Mutating a minibinder against a GNAT family acetyltransferase

The target is an acetyltransferase (GNAT) family protein from Streptomycetaceae.

Target sequence: MSDSSPTPEPRISVLPHPAEAERISVCIDGREVGHLLLYYMTNDQHSEPCTFCEDWFVEEQYRKQGIGELLAREAIRKSREHGCYKVIANSRFGRDHVHRLLEACGYTKHGYEFRVDAGPAAP

Starting binder: MRVIEREARGRYVVVVRLIDPATGLGEAEVRSRESGFTASIQLRLNSPDFEAEKEENVRFLIRLVEFAERLARAR

In silico complex, binder last:
């Protein structure tokens, strides 16, 4: 409280920022048995977008049939077609099969994912 | 939706359809003549790698139909 000199107050603004998305869908008899969402995001550091992989899903009875690998490879192909400079996929610790699958497709471990739950504030 | 390509591959039929001409979005579908099972995936028909992508996906979709057939017989 001893500093009485005026300091410019910071201004905070929150503006919408656009993104595009695609869904890769693998179907058996018109029923989806696997999918992946690709979000194409931009930033000020690169002229090209990047891809974030989300909502990775393969139906339990169809697991270990190569659908996960197909989705991981298709994510790279779609990203190249979109002009992206990188593709980000995440996987929780302990999921060694998923980690090996991603590495076999050309992904490398690059950094940690950090998470905080953003649900309603506690009463 | 328009059929662009139809090809017999042994006991399977491969169909490529154009879904959205503006974006080039399409679908590759494999159907077993024996069981009627189908498997499909979307792809871009205007991709420079379209022929290679289609061939990779068709081979995979055939294996997926075969698996679905085995799964159905095990019941």
């Amino acid at each position: 409280m001893s500093d009485s000199s005026p300091t410019p107050e910071p201004r905070i603004s929150v503006l919408p920022h656009p993104a595009e998305a695609e869904r890769i869908s693998v179907c058996i008899d018109g029923r989806e048995v696997g999918h992946l969402l690709l979000y194409y995001m931009t930033n000020d550091q690169h002229s090209e977008p990047c891809t974030f992989c989300e909502d990775w899903f393969v139906e339990e009875q169809y697991r270990k049939q190569g659908i996960g690998e197909l989705l991981a490879r298709e994510a790279i192909r779609k990203s190249r077609e979109h002009g992206c400079y990188k593709v980000i996929a995440n996987s929780r610790f302990g999921r060694d099969h998923v980690h090996r699958l991603l590495e076999a497709c050309g992904y490398t471990k690059h950094g940690y994912e950090f998470r905080v739950d953003a649900g309603p504030a506690a009463p | 939706m328009r059929v662009i390509e139809r090809e017999a591959r042994g006991r399977y039929v491969v169909v490529v359809r154009l879904i959205d001409p503006a974006t080039g979005l399409g679908e590759a579908e494999v159907r077993s003549r024996e069981s009627g099972f189908t498997a499909s995936i979307q792809l871009r028909l205007n991709s420079p790698d379209f022929e290679a992508e289609k061939e990779e996906n068709v081979r995979f979709l055939i294996r997926l139909v075969e698996f679905a057939e085995r799964l159905a017989r095990a019941r």

All structures and changes in binding described here come from computation, not experiment.

The first candidate puts Arg59Ala/Phe60Glu into the binder's helix. Arg59 has no steady partner, while Phe60 rests on the target's Gly66, Ile67 and Leu70. This variant is predicted to bind worse than the starting design. It has no reliable bound structure, but a charged glutamate is probably a poor replacement for a ring on such a nonpolar patch.

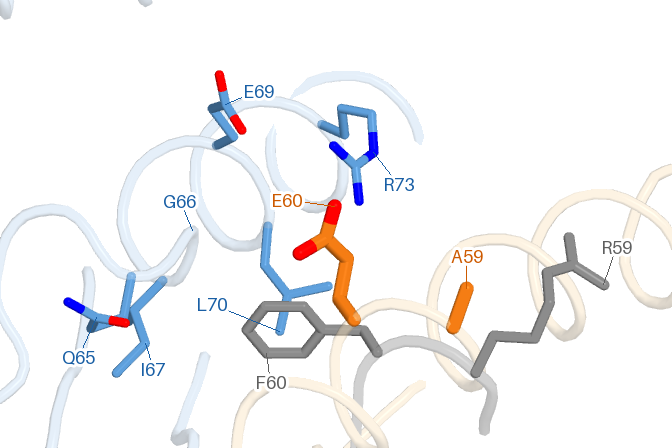
Phe60Glu and Arg59Ala, with old side chains gray, new ones orange, and target residues, including Gly66, Ile67 and Leu70, blue. These views use one predicted model apiece and draw its polar contacts as dashes; the description keeps to bonds found in a majority of the models.

Phe37Thr/Phe60Ile replaces the same ring, plus another on the binder's fourth strand that lies against target Asp29. The prediction is improved binding, making this the current lead. Thr37 only grazes Asp29, while Ile60 covers target Gly66, Glu69 and Leu70. Binder Ile41 now reaches target Ile24, and binder Asn57 reaches Leu70, though some packing on target Ile28 and Tyr62 is lost. A compact hydrophobic residue may let the helix settle better, but either mutation could be responsible.

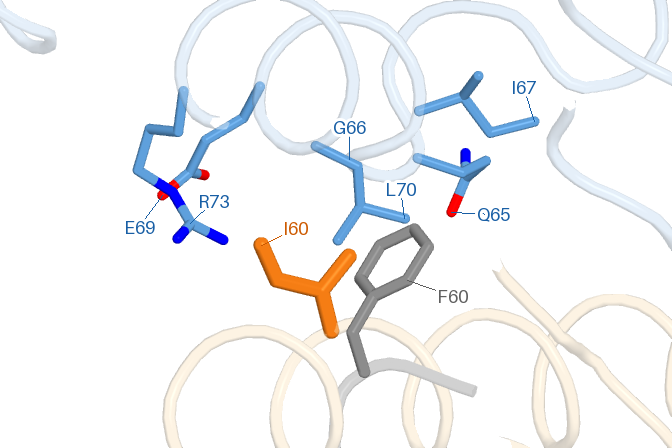
Phe60Ile beside target Gly66, Glu69 and Leu70.

Next is Gln42Ile/Phe67Met. Gln42, on the strand, brushes target Arg23, Ser25 and Glu74, and Phe67, on the helix, sits against target Gln61, Tyr62 and Gln65. Judged against the current lead, predicted binding is greatly diminished. Ile42 makes little contact, Met67 gives up Gln61, and binder Asn57, Ile60 and Leu64 each lose some packing. The helix may be less well seated.

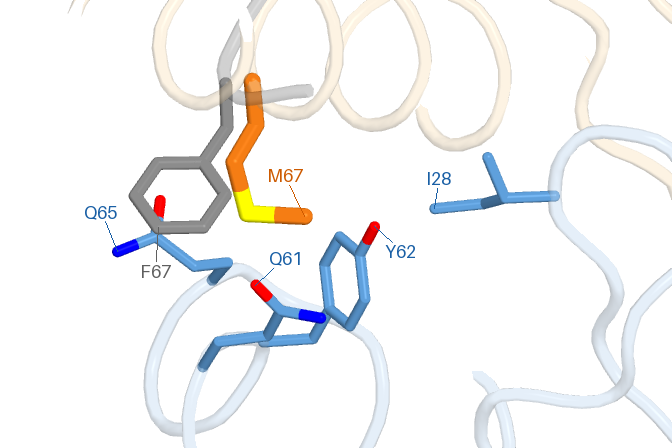
Phe67Met beside target Ile28, Gln61, Tyr62 and Gln65.

Leu43Val/Phe67Val changes that phenylalanine along with Leu43, a strand residue that skims target Glu74. The pair strengthens predicted binding and is carried forward. Val43 rests properly on Glu74, Val67 keeps target Tyr62 and Gln65, and binder Ala68 gains target Ile28 and Tyr62. Smaller side chains may allow a closer approach. Valine gives up Gln61 just as methionine does, so that loss alone is unlikely to explain the previous result.

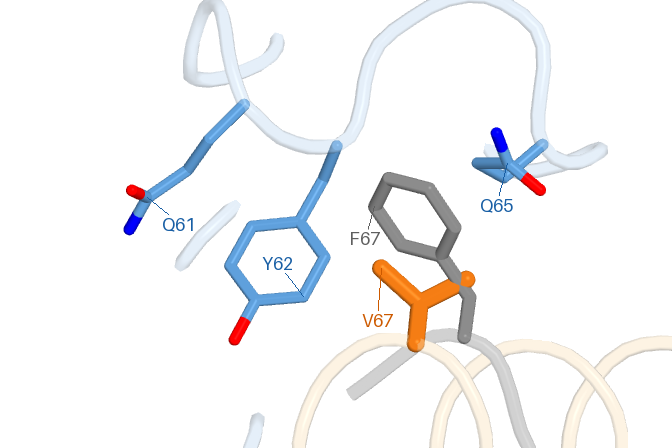
Phe67Val beside target Gln61, Tyr62 and Gln65.

Gln42Pro/Ile60Leu follows. In the current lead, Gln42 pairs backbone to backbone with target Ser25, and Ile60 covers target Gly66, Glu69 and Leu70. By the model's reckoning, this is a weaker binder. Pro42 loses the pairing, plausibly because proline has no amide hydrogen to donate, and neighboring strand contacts go too. Leu60 trades Glu69 for target Gln65, with an effect that cannot be separated from the proline's.

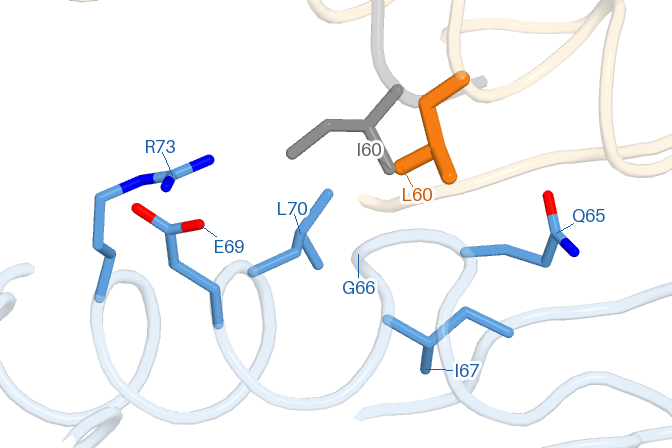
Ile60Leu beside target Gln65, Gly66, Glu69 and Leu70.

Gln42Asn/Leu64Tyr shortens the same glutamine and replaces Leu64, a helix residue nestled against target Gln65 and Ile67. This variant is expected to bind far worse. No dependable pose emerges, so it is only a guess that the large, polar-tipped tyrosine does not fit the leucine's space.

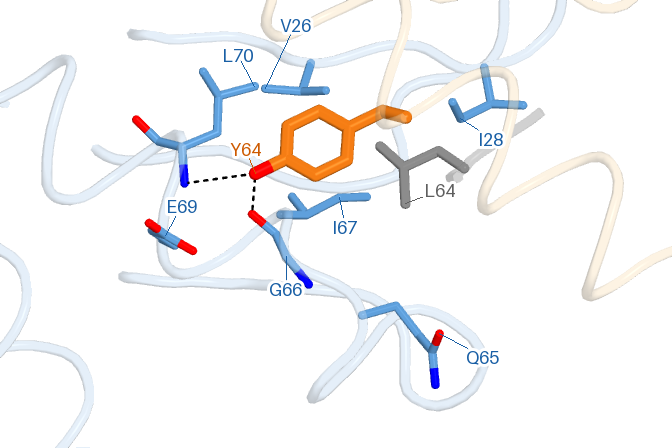
Leu64Tyr among target Val26, Ile28, Gln65 and Ile67.

Thr38Ile/Ala39Met alters adjacent strand residues. Thr38 hydrogen bonds to target Asp29 through both backbone and side chain, while Ala39 lightly touches target Cys27 and Ile28. The model returns severely impaired binding and cannot place the binder with confidence. Isoleucine lacks threonine's hydroxyl, and methionine may crowd the paired strands; either could account for the drop.

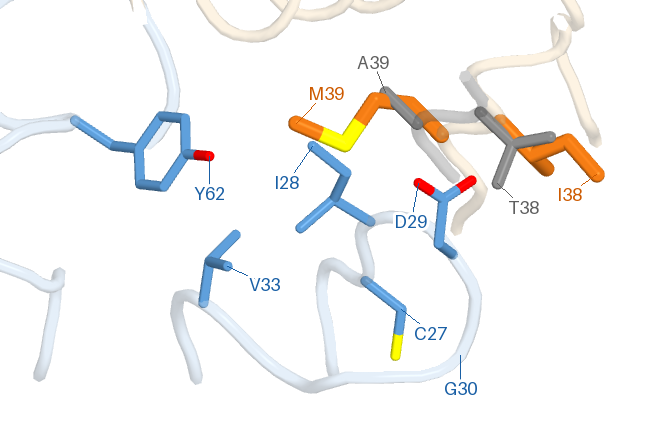
Thr38Ile and Ala39Met beside target Cys27, Ile28 and Asp29.

In Thr37Pro/Arg63Ala, the outgoing threonine only brushes target Ile28 and Asp29. Arg63, on the helix, lies along target Gln65 and hydrogen bonds to its backbone. Compared with the current lead, computed binding falls sharply. Pro37 keeps the same light touch, Ala63 has no steady partner, and binder positions 41, 43 and 44 lose contacts. The cause could be the missing arginine, a strand distorted by proline, or both.

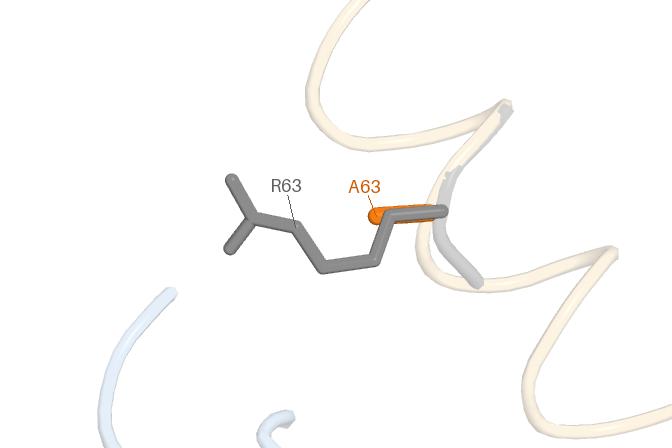
Arg63Ala, with the old binder laid onto the new pose and no target residue near enough to draw.

Leu64Pro changes only the leucine that sits against target Gln65 and Ile67. It greatly weakens predicted binding. Pro64 keeps Ile67 alone, and distant contacts rearrange, with binder Val43 and Arg44 leaving target Glu74. Proline probably disturbs the helix as well as removing hydrophobic surface.

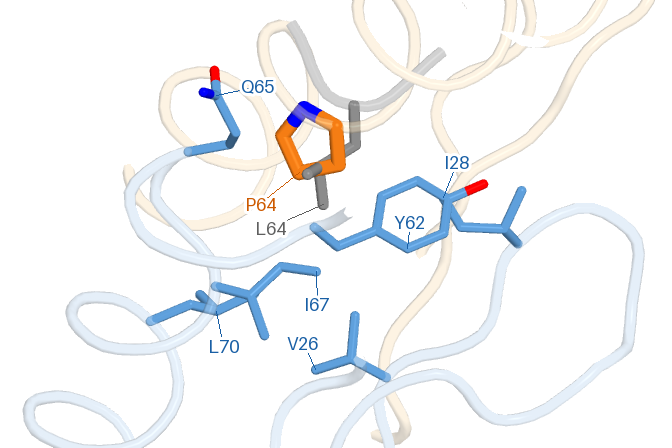
Leu64Pro among target Ile28, Tyr62, Gln65 and Ile67.

Thr38Arg/Leu64Phe replaces that leucine and the threonine bonded to target Asp29. The model rates this a much weaker binder than the current lead. Arg38 retains the backbone hydrogen bonds but not those made by the hydroxyl. Phe64 spreads across target Val26, Gly66, Ile67 and Leu70, yet contacts with target Glu74 and Arg77 are lost elsewhere. The ring may push the binder out of position, or the hydroxyl may be the greater loss.

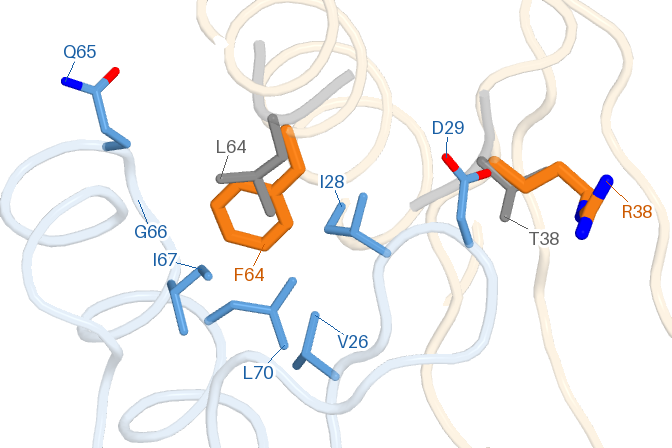
Leu64Phe and Thr38Arg with target Val26, Asp29, Ile67 and Leu70.

Glu53Gln removes the charge from a helix residue that forms salt bridges with target Arg73 and Arg77. The variant is predicted to bind about the same, so the current lead stays. Gln53 lies against Arg77 and hydrogen bonds to it, while binder Asp49 picks up a salt bridge to that arginine, which may compensate.

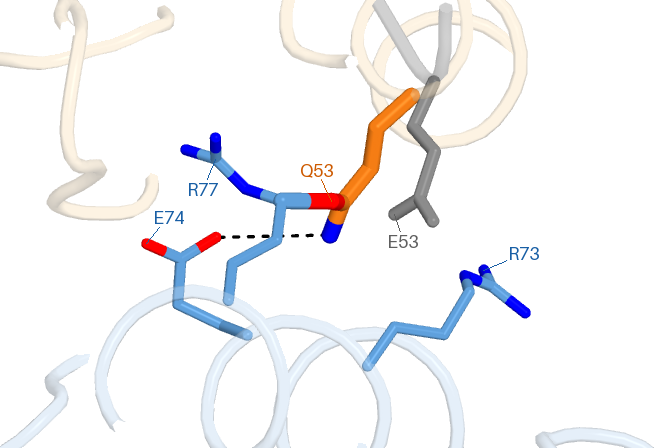
Glu53Gln beside target Arg73, Glu74 and Arg77.

Arg44Asn returns to the strand. Arg44 forms a salt bridge with target Glu22, bonds through its backbone to target Glu74, and lies against target Glu81 and the similarly charged Lys78. The computed result is impaired binding. Asn44 touches and hydrogen bonds to Glu81 but loses Glu22 and Glu74, and binder Val43 and Asp49 lose contacts too. These losses seem to outweigh any relief from charge repulsion.

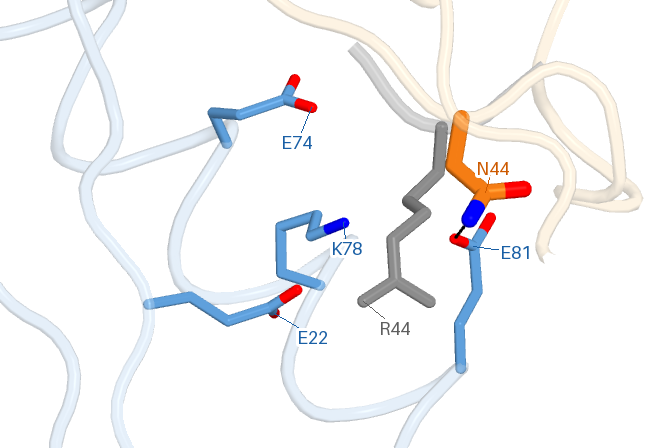
Arg44Asn among target Glu22, Glu74, Lys78 and Glu81.

Ala68Leu/Leu71Tyr enlarges two residues late in the helix. Ala68 sits on target Ile28 and Tyr62, and Leu71 on target Gln61 and Tyr62. Set against the current lead, predicted binding is much reduced. There is no trustworthy pose to explain why, though this end of the interface may lack room for the added bulk.

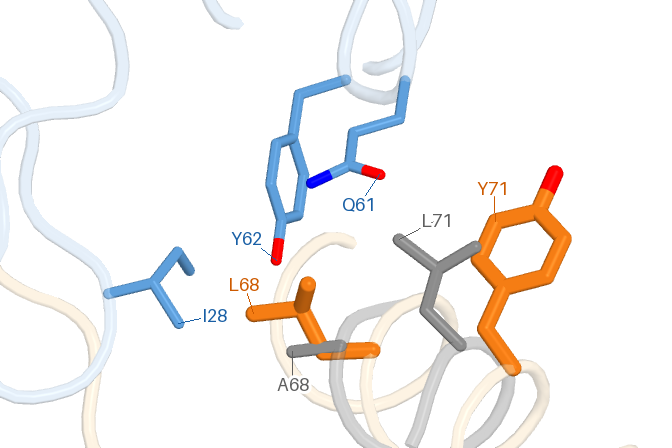
Ala68Leu and Leu71Tyr, laid onto the earlier design's pose, beside target Ile28, Gln61 and Tyr62.

Arg44Ser again replaces the arginine that bridges to target Glu22 and lies close to target Lys78. It strengthens predicted binding and joins the current lead. Ser44 hydrogen bonds to target Glu81, and its backbone bonds to target Glu74 and Arg77. Asparagine also removes the positive charge and reaches Glu81, so serine's advantage probably lies in doing so while preserving the surrounding contacts.

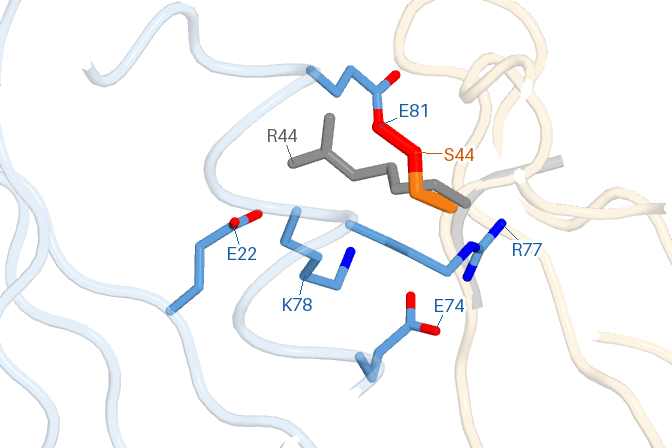
Arg44Ser among target Glu22, Glu74, Arg77, Lys78 and Glu81.

Ser44Tyr/Ala68Gly swaps out that hydrogen-bonded serine and the alanine resting on target Ile28 and Tyr62. In the model's estimate, this is a far weaker binder. Tyr44 reaches target Glu22 and Lys78 but loses the serine's bonds, Gly68 scarcely meets Tyr62, and binder Gln42 unpairs from target Ser25. The ring may pry the strand away, while glycine removes packing and tends to destabilize helices.

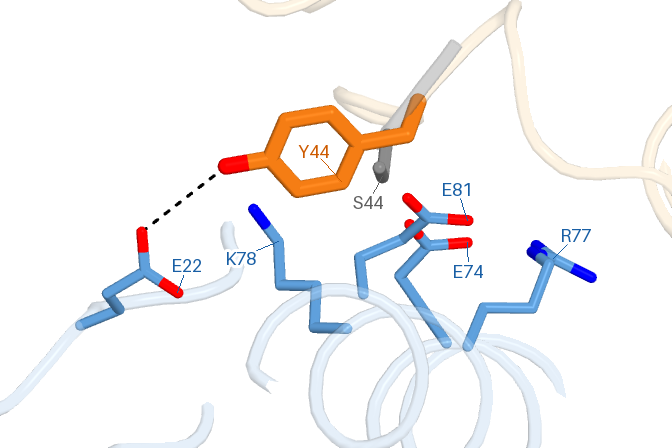
Ser44Tyr among target Glu22, Glu74, Arg77, Lys78 and Glu81.

Ala28Leu/Glu53Gln changes an alanine on the binder's third strand, which has no steady target contact, and the glutamate bridging to target Arg73 and Arg77. The variant is expected to bind about the same and is not kept. Leu28 finds no steady partner either, and Gln53 still lies against Arg77. Once again, the charge at position 53 appears dispensable.

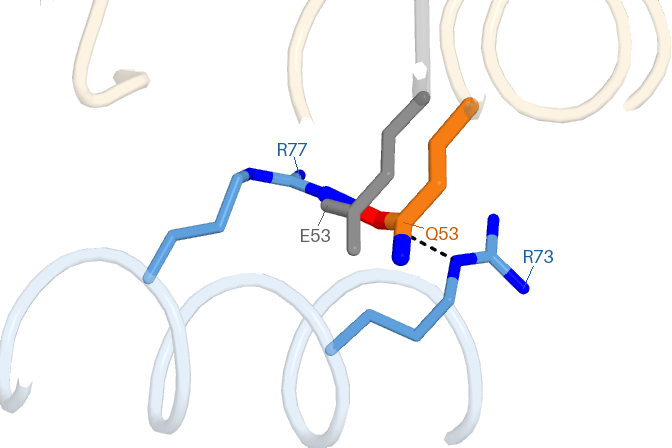
Glu53Gln beside target Arg73 and Arg77.

The best design overall carries Phe37Thr/Leu43Val/Arg44Ser/Phe60Ile/Phe67Val. It is predicted to bind far better than the start, with a confidently modelled interface.

Final binder: MRVIEREARGRYVVVVRLIDPATGLGEAEVRSRESGTTASIQVSLNSPDFEAEKEENVRILIRLVEVAERLARAR

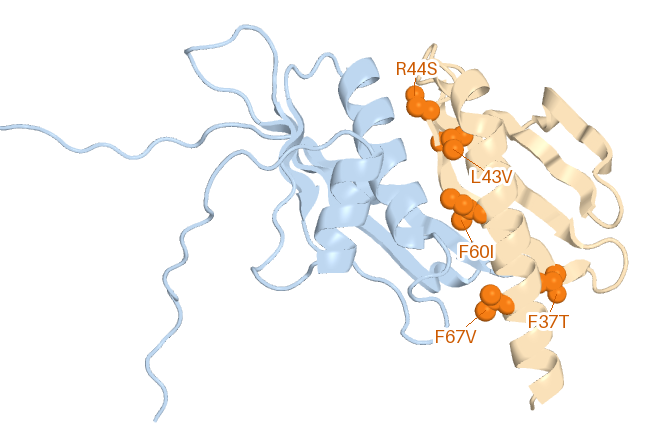
The final complex, with the target pale blue, the binder pale orange and side chains that differ from the start as orange spheres.

The predictions favor a binder that pairs a strand with the target's strand and lays a helix alongside. Binder Thr38, Ser40 and Gln42 make backbone hydrogen bonds to target Asp29, Cys27 and Ser25, respectively, with the Thr38 hydroxyl adding support and binder Ile41 and Val43 supplying packing. At binder position 44, a small, hydrogen-bonding serine is preferred to arginine or asparagine, the only gain traced to a single mutation.

On the helix, they favor modestly sized hydrophobic residues: Ile60, Leu64, Val67, Ala68 and Leu71 cover target Ile28 and the stretch from Gln61 to Leu70, while binder Arg63 holds target Gln65. Binder Asp49, Glu53 and Asn57 offer polar partners to the target's Arg73, Arg77 and Arg80, and neutral glutamine serves about as well at 53.

The clearest thing to avoid is proline at binder position 64. With less certainty, because the mutations come in pairs, the predictions also disfavor proline in the pairing strand, charge at 60, aromatic rings at 44, 64 or 71, and replacing Thr38, Gln42, Arg63 or Ala68.